Biochemist: A proline stands out in a loop of our target, an archaemetzincin family zinc-dependent metalloprotease from Methanomicrobiales. The target sequence is: MGIVIYWDYRSVDGIQLPVQRIISAVLGFPVELILGDHFPLEGYHRIRRQYDGGRIISRISLFKRLHGIQDHFLLVIPDDIYADSSDFVFGLARDSIGSAVVSTARLENEYYGLPGDIHLIIERTAKEGAHELGHLLGLEHCSVPECIMYRPESLSELDRKERYFCPECRLQLPPIR

The starting minibinder, 79 residues long, is: NEEEEDERNNKEASELMKIMMKMLRDGGVDEDEMERLLDRLLRVLERLFGVKEVPTPEEMKQRRKNIREYLEFQVAAEQ

Predicted structure:
Amino acid sequence: MGIVIYWDYRSVDGIQLPVQRIISAVLGFPVELILGDHFPLEGYHRIRRQYDGGRIISRISLFKRLHGIQDHFLLVIPDDIYADSSDFVFGLARDSIGSAVVSTARLENEYYGLPGDIHLIIERTAKEGAHELGHLLGLEHCSVPECIMYRPESLSELDRKERYFCPECRLQLPPIR
Amino acid sequence: NEEEEDERNNKEASELMKIMMKMLRDGGVDEDEMERLLDRLLRVLERLFGVKEVPTPEEMKQRRKNIREYLEFQVAAEQ
Repeated sequence: MGIVIYWDYRSVDGIQLPVQRIISAVLGFPVELILGDHFPLEGYHRIRRQYDGGRIISRISLFKRLHGIQDHFLLVIPDDIYADSSDFVFGLARDSIGSAVVSTARLENEYYGLPGDIHLIIERTAKEGAHELGHLLGLEHCSVPECIMYRPESLSELDRKERYFCPECRLQLPPIR
Repeated sequence: NEEEEDERNNKEASELMKIMMKMLRDGGVDEDEMERLLDRLLRVLERLFGVKEVPTPEEMKQRRKNIREYLEFQVAAEQ
């Protein structure tokens, strides 16, 4: 069972490889990168101006079934997303179908009216991607704020996270390679 | 445009899946009709996901099986 990141071409350009490399290093596991066309989303909420993350994940599952993809699958998109009763989420995972999504919408400084910062968007996307892939690998949320598996409720909490799983979480992950 | 085409394809795919899921829930599946509906759905998904290669008959058979299993899982999850 492998890990694939499908990078929608509309998402932040120029960071795909650094993000993939960081995620692979953090997980200790090879990660395949697909530079993909516009992924056909569903579940747009017109008033929120957001996509329903659960419906996106269902669409990923359909895509995987159509193409015979067995790997854990992380979709990266620029569209804003929400889940259940949340105002928004940075990402969402459903481990039962090996599918996850990360939105870069609220990871970009430009969302907040600030100048772009390529190092921050790389760090944020990699940490959020690793978090969602951690769920697909069987991890639950962690109470250690610096751990990849800590659930951030804000961008500042995401920025506080380090590029590693705490020892307890690391122990639960598959062997390296 | 591409977004309008995707919206139409999404609606068509949703309608086809709804019909097939109802057949699966009700039991007594008409296998010829199911195969025709699966073929229609596969063409819609091909447009939606941009699949350009013409599949072999064996690949088509596997894709029908994969999508049917997906629909069966969806029906089971609703229950």

Structural biologist: Every structure and outcome here is computed, so each verdict rests on a predicted interface rather than an assay.

Biochemist: Would ordering Leu45 to Asn, in binder helix 2, give me a better binder?

Structural biologist: No, it is predicted to be worse. The mutation trades a hydrophobic side chain for a polar amide, but neither version docks reliably, so contacts cannot explain the result. The start remains the running best.

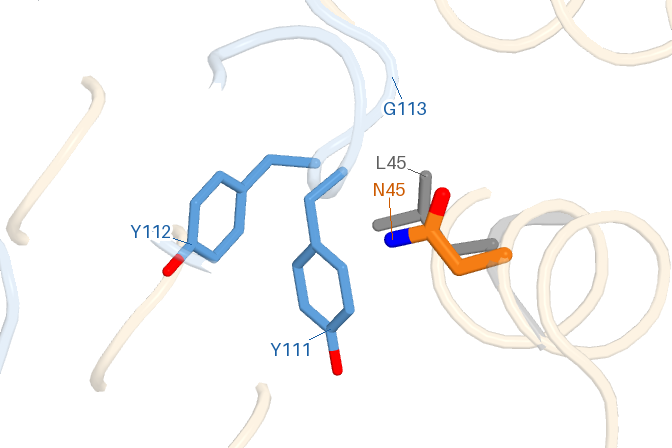
Leu45 to Asn, with the old binder laid onto the new pose, shows the old side chain in gray, the new in orange and target Tyr111, Tyr112 and Gly113 in blue. These views use one predicted model apiece and draw its polar contacts as dashes; the discussion ignores those that don't recur across predictions.

Biochemist: Does Leu42 to His, in the same helix, make the binder better or worse?

Structural biologist: Worse, by prediction. Histidine is more polar than leucine, but again neither design has a trustworthy placement to interpret. Leucine stays.

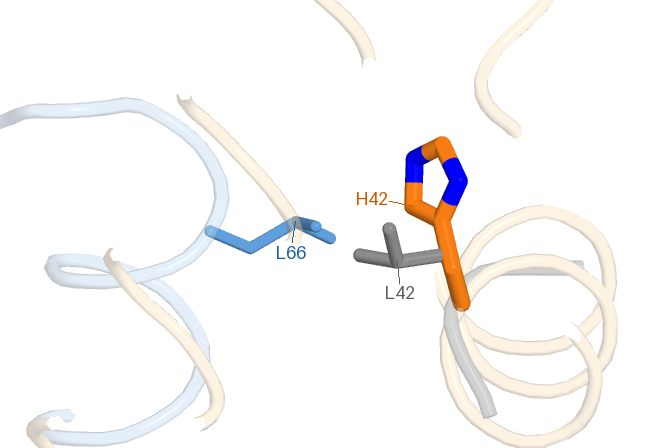
Leu42 to His is shown with target Leu66.

Biochemist: Does Asp6 to Arg, in binder helix 1, damage the interface?

Structural biologist: No, it is predicted to benefit binding. The binder now settles into a defined position, with Arg6 hydrogen bonding to target His38 and resting against that histidine and Pro40. Its longer side chain plausibly reaches this loop where aspartate cannot. This becomes the running best.

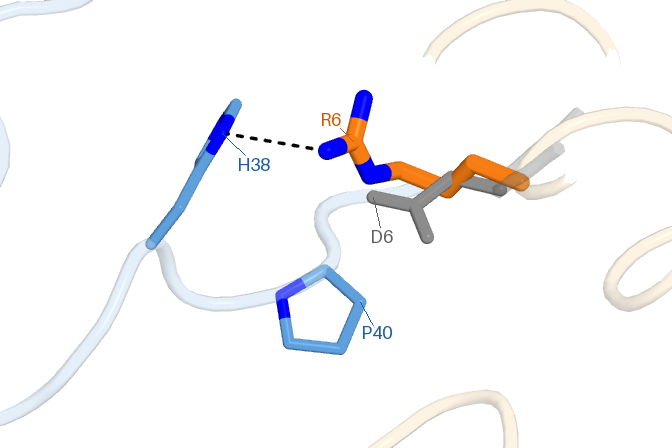
Asp6 to Arg is shown with target His38 and Pro40.

Biochemist: Is Phe49 to Trp, in binder helix 2, likely to strengthen binding?

Structural biologist: No, predicted binding weakens. Phe49 nestles among target Pro40, Arg59, Leu62, Phe63 and Leu66, whereas with tryptophan the docking becomes uncertain. The larger ring may not fit between loop and helix, so phenylalanine stays.

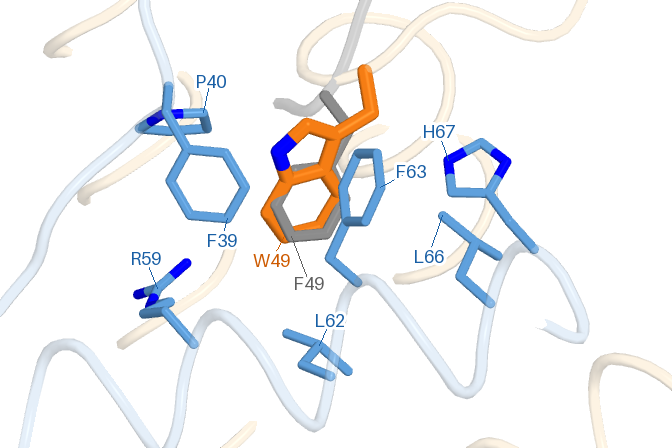
Phe49 to Trp is shown with target Phe39, Pro40, Arg59, Leu62, Phe63, Leu66 and His67.

Biochemist: Would Asn10 to Asp, in binder helix 1, improve on the running best?

Structural biologist: No, it is modelled as a worse binder and is set aside. Asn10 hydrogen bonds to target Arg59, and the variant has no dependable placement. Aspartate ought to suit an arginine, so that contact does not explain the loss.

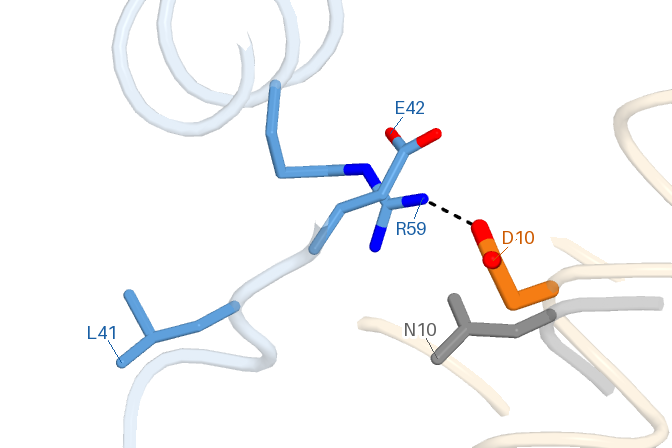
Asn10 to Asp is shown with target Leu41, Glu42 and Arg59.

Biochemist: And is the binder better or worse with Asn10 to Tyr?

Structural biologist: Far worse in the prediction. The defined arrangement disappears, including the hydrogen bond to target Arg59. A bulky ring may crowd this polar spot, although bulk cannot account for the aspartate result. Asparagine stays.

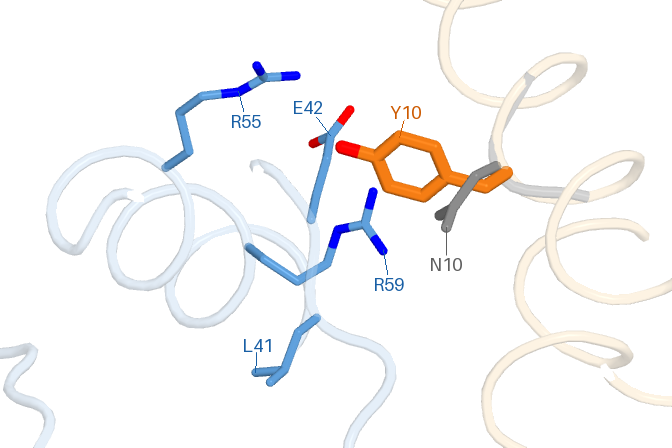
Asn10 to Tyr, laid onto the earlier design's pose, is shown with target Leu41, Glu42, Arg55 and Arg59.

Biochemist: Does the binder's Leu45 to Ile harm the interface?

Structural biologist: Yes, predicted binding suffers greatly. In the running best, Leu45 lies against target Leu62; with isoleucine, the binder finds no convincing position. Isoleucine branches closer to the backbone, so shape seems to matter as well as hydrophobicity. Leucine is kept.

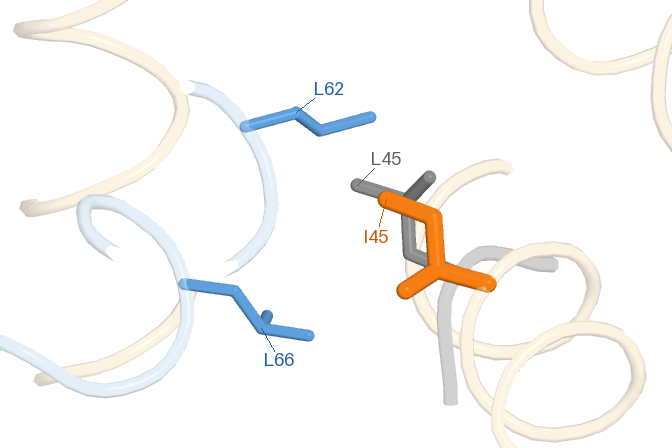
Leu45 to Ile is shown with target Leu62 and Leu66.

Biochemist: Is Phe73 to Asp, in binder helix 3, likely to tighten binding?

Structural biologist: Yes, that is the prediction. Phe73 has no consistent partner, while Asp73 forms a salt bridge with target Arg65. Binder Glu69 loses its own bridge to that arginine, suggesting that position 73 is the better place for the pairing. The mutation joins the running best.

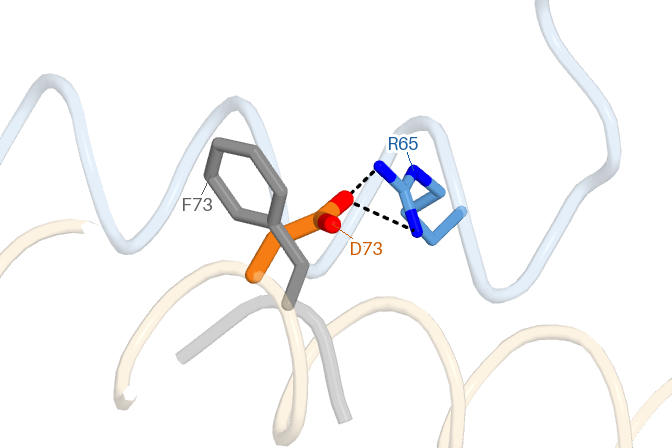
Phe73 to Asp is shown with target Arg65.

Biochemist: Would ordering Tyr70 to Met, also in helix 3, get me a better binder?

Structural biologist: No, a far worse one is expected. Tyr70 hydrogen bonds to the backbone of target Ser58 and lies across Ser61, Leu62 and Arg65. Methionine offers neither ring nor hydroxyl, which may be why the docking becomes unreliable. Tyrosine stays.

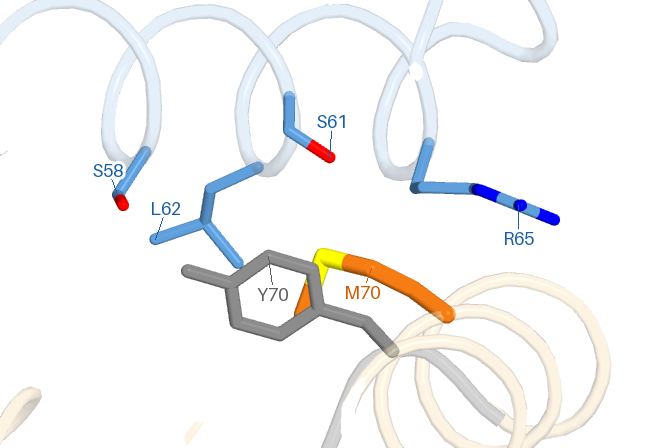
Tyr70 to Met is shown with target Ser58, Ser61, Leu62 and Arg65.

Biochemist: Does Leu48 to Tyr, in helix 2, leave the binder better or worse?

Structural biologist: Much worse, as modelled, so leucine remains. Leu48 sits against target Pro40, and the variant has no settled position. There is perhaps too little room beside the loop for a long, rigid ring with a polar tip.

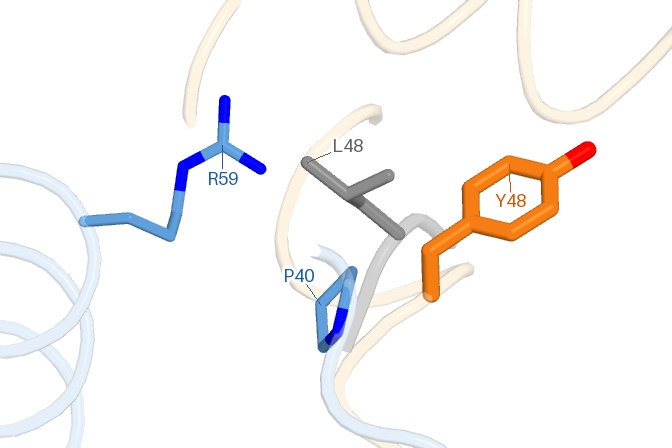
Leu48 to Tyr, laid onto the earlier design's pose, is shown with target Pro40 and Arg59.

Biochemist: Can you tell me whether the binder's Phe49 to Gln damages the interface?

Structural biologist: Yes, computed binding falls sharply. Glutamine removes the ring lodged between the target's loop and helix, and no reliable complex remains. Together with the tryptophan round, this suggests a hydrophobic pocket sized for phenylalanine, which stays.

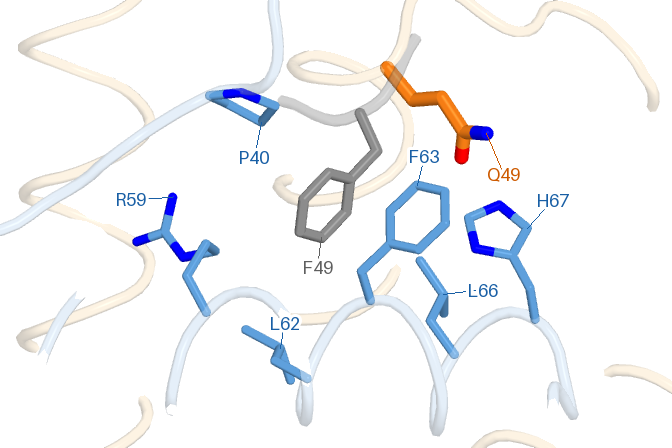
Phe49 to Gln, laid onto the earlier design's pose, is shown with target Pro40, Arg59, Leu62, Phe63, Leu66 and His67.

Biochemist: Is Ser14 to Glu, in binder helix 1, likely to strengthen binding?

Structural biologist: No, it is predicted to be about neutral. Ser14 only grazes target Glu42. Glutamate gains a salt bridge with target Arg59 but brings its negative charge near Glu42, and the effects may cancel. The running best is unchanged.

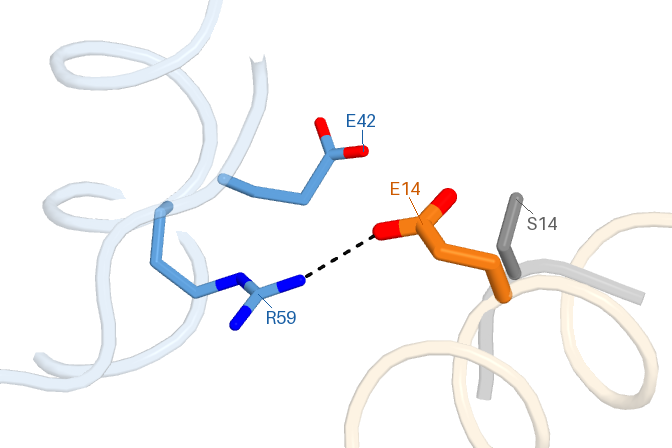
Ser14 to Glu is shown with target Glu42 and Arg59.

Biochemist: Would Leu42 to Val give me a better binder than I have now?

Structural biologist: Yes, a better one is predicted. Binder Leu42 merely brushes target Leu66, while the smaller valine fits against it. Given the histidine result, a compact hydrophobic side chain seems to suit this position. Valine is carried forward.

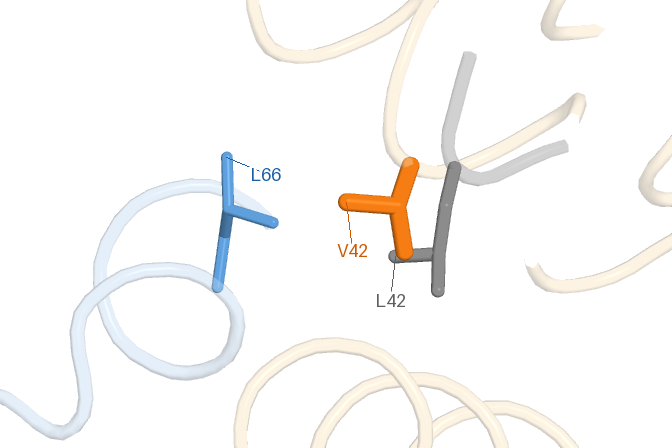
Leu42 to Val is shown with target Leu66.

Biochemist: Is the binder better or worse with Asn10 to Asp together with Ile67 to Met, in helix 3?

Structural biologist: Better, by prediction, and both enter the running best. Asp10 turns the hydrogen bond with target Arg59 into a salt bridge. Ile67 touches target Leu66, while the longer Met67 also reaches Leu62, and binder Asn66 gains a hydrogen bond to the Leu66 backbone. Neither mutation can take the credit alone, particularly as Asp10 by itself fares worse in an earlier background.

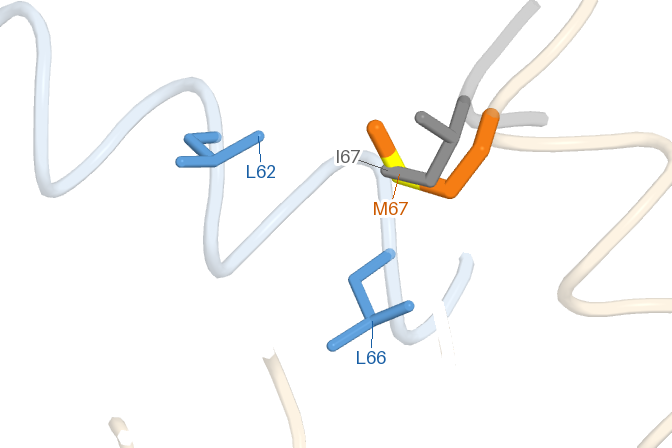
Ile67 to Met is shown with target Leu62 and Leu66.

Biochemist: Does Met67 to Ile with Gln74 to Glu, both in binder helix 3, damage the interface?

Structural biologist: Yes, binding is expected to suffer, so neither is kept. Isoleucine retains target Leu66 but loses Leu62, and binder Asn66 loses its hydrogen bond to the Leu66 backbone. Position 74 has no lasting target contact either way. Lost packing is a plausible cause, but the added charge could also matter.

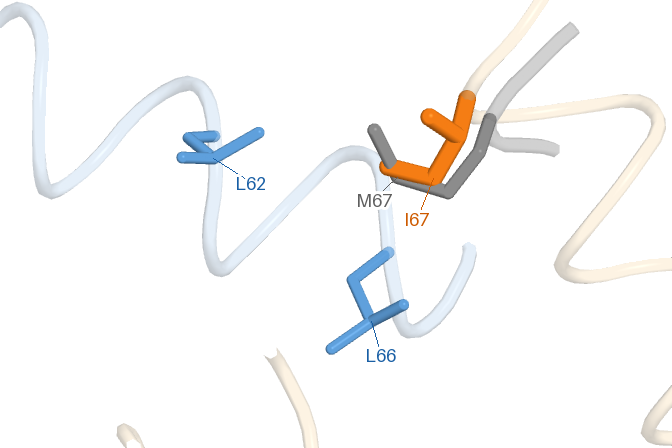
Met67 to Ile is shown with target Leu62 and Leu66.

Biochemist: Which design is best overall?

Structural biologist: The one carrying Asp6 to Arg, Asn10 to Asp, Leu42 to Val, Ile67 to Met and Phe73 to Asp. It ranks far above the start, with a confidently predicted interface. Its sequence is: NEEEERERNDKEASELMKIMMKMLRDGGVDEDEMERLLDRLVRVLERLFGVKEVPTPEEMKQRRKNMREYLEDQVAAEQ

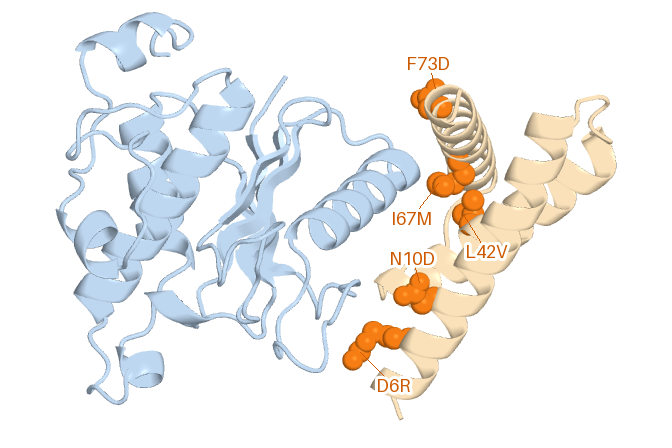
The whole final complex shows the target in pale blue and the binder in pale orange, with side chains that differ from the start as orange spheres.

Biochemist: So what does this target want from a binder?

Structural biologist: The predictions favor closely fitted hydrophobic side chains over target Leu62 and Leu66, supplied by binder Met17, Val42, Leu45, Met67 and Tyr70. Binder Phe49 fills the space between that helix and the loop, while Leu48 covers target Pro40.

Around this core they favor complementary polar partners: binder Arg6 for target His38, Glu46 for target His67, Asn66 for the target backbone, and Asp73 for target Arg65. Binder Asp10 pairs with target Arg59, though it is favored only in a design that also gains Met67.

They disfavor polar replacements at binder positions 42, 45 and 49, bulkier side chains at 10, 48 and 49, and losing the tyrosine at 70. An acid at 14, near target Glu42, brings no net gain. Even a conservative swap, such as isoleucine at 45, can be very costly to predicted binding.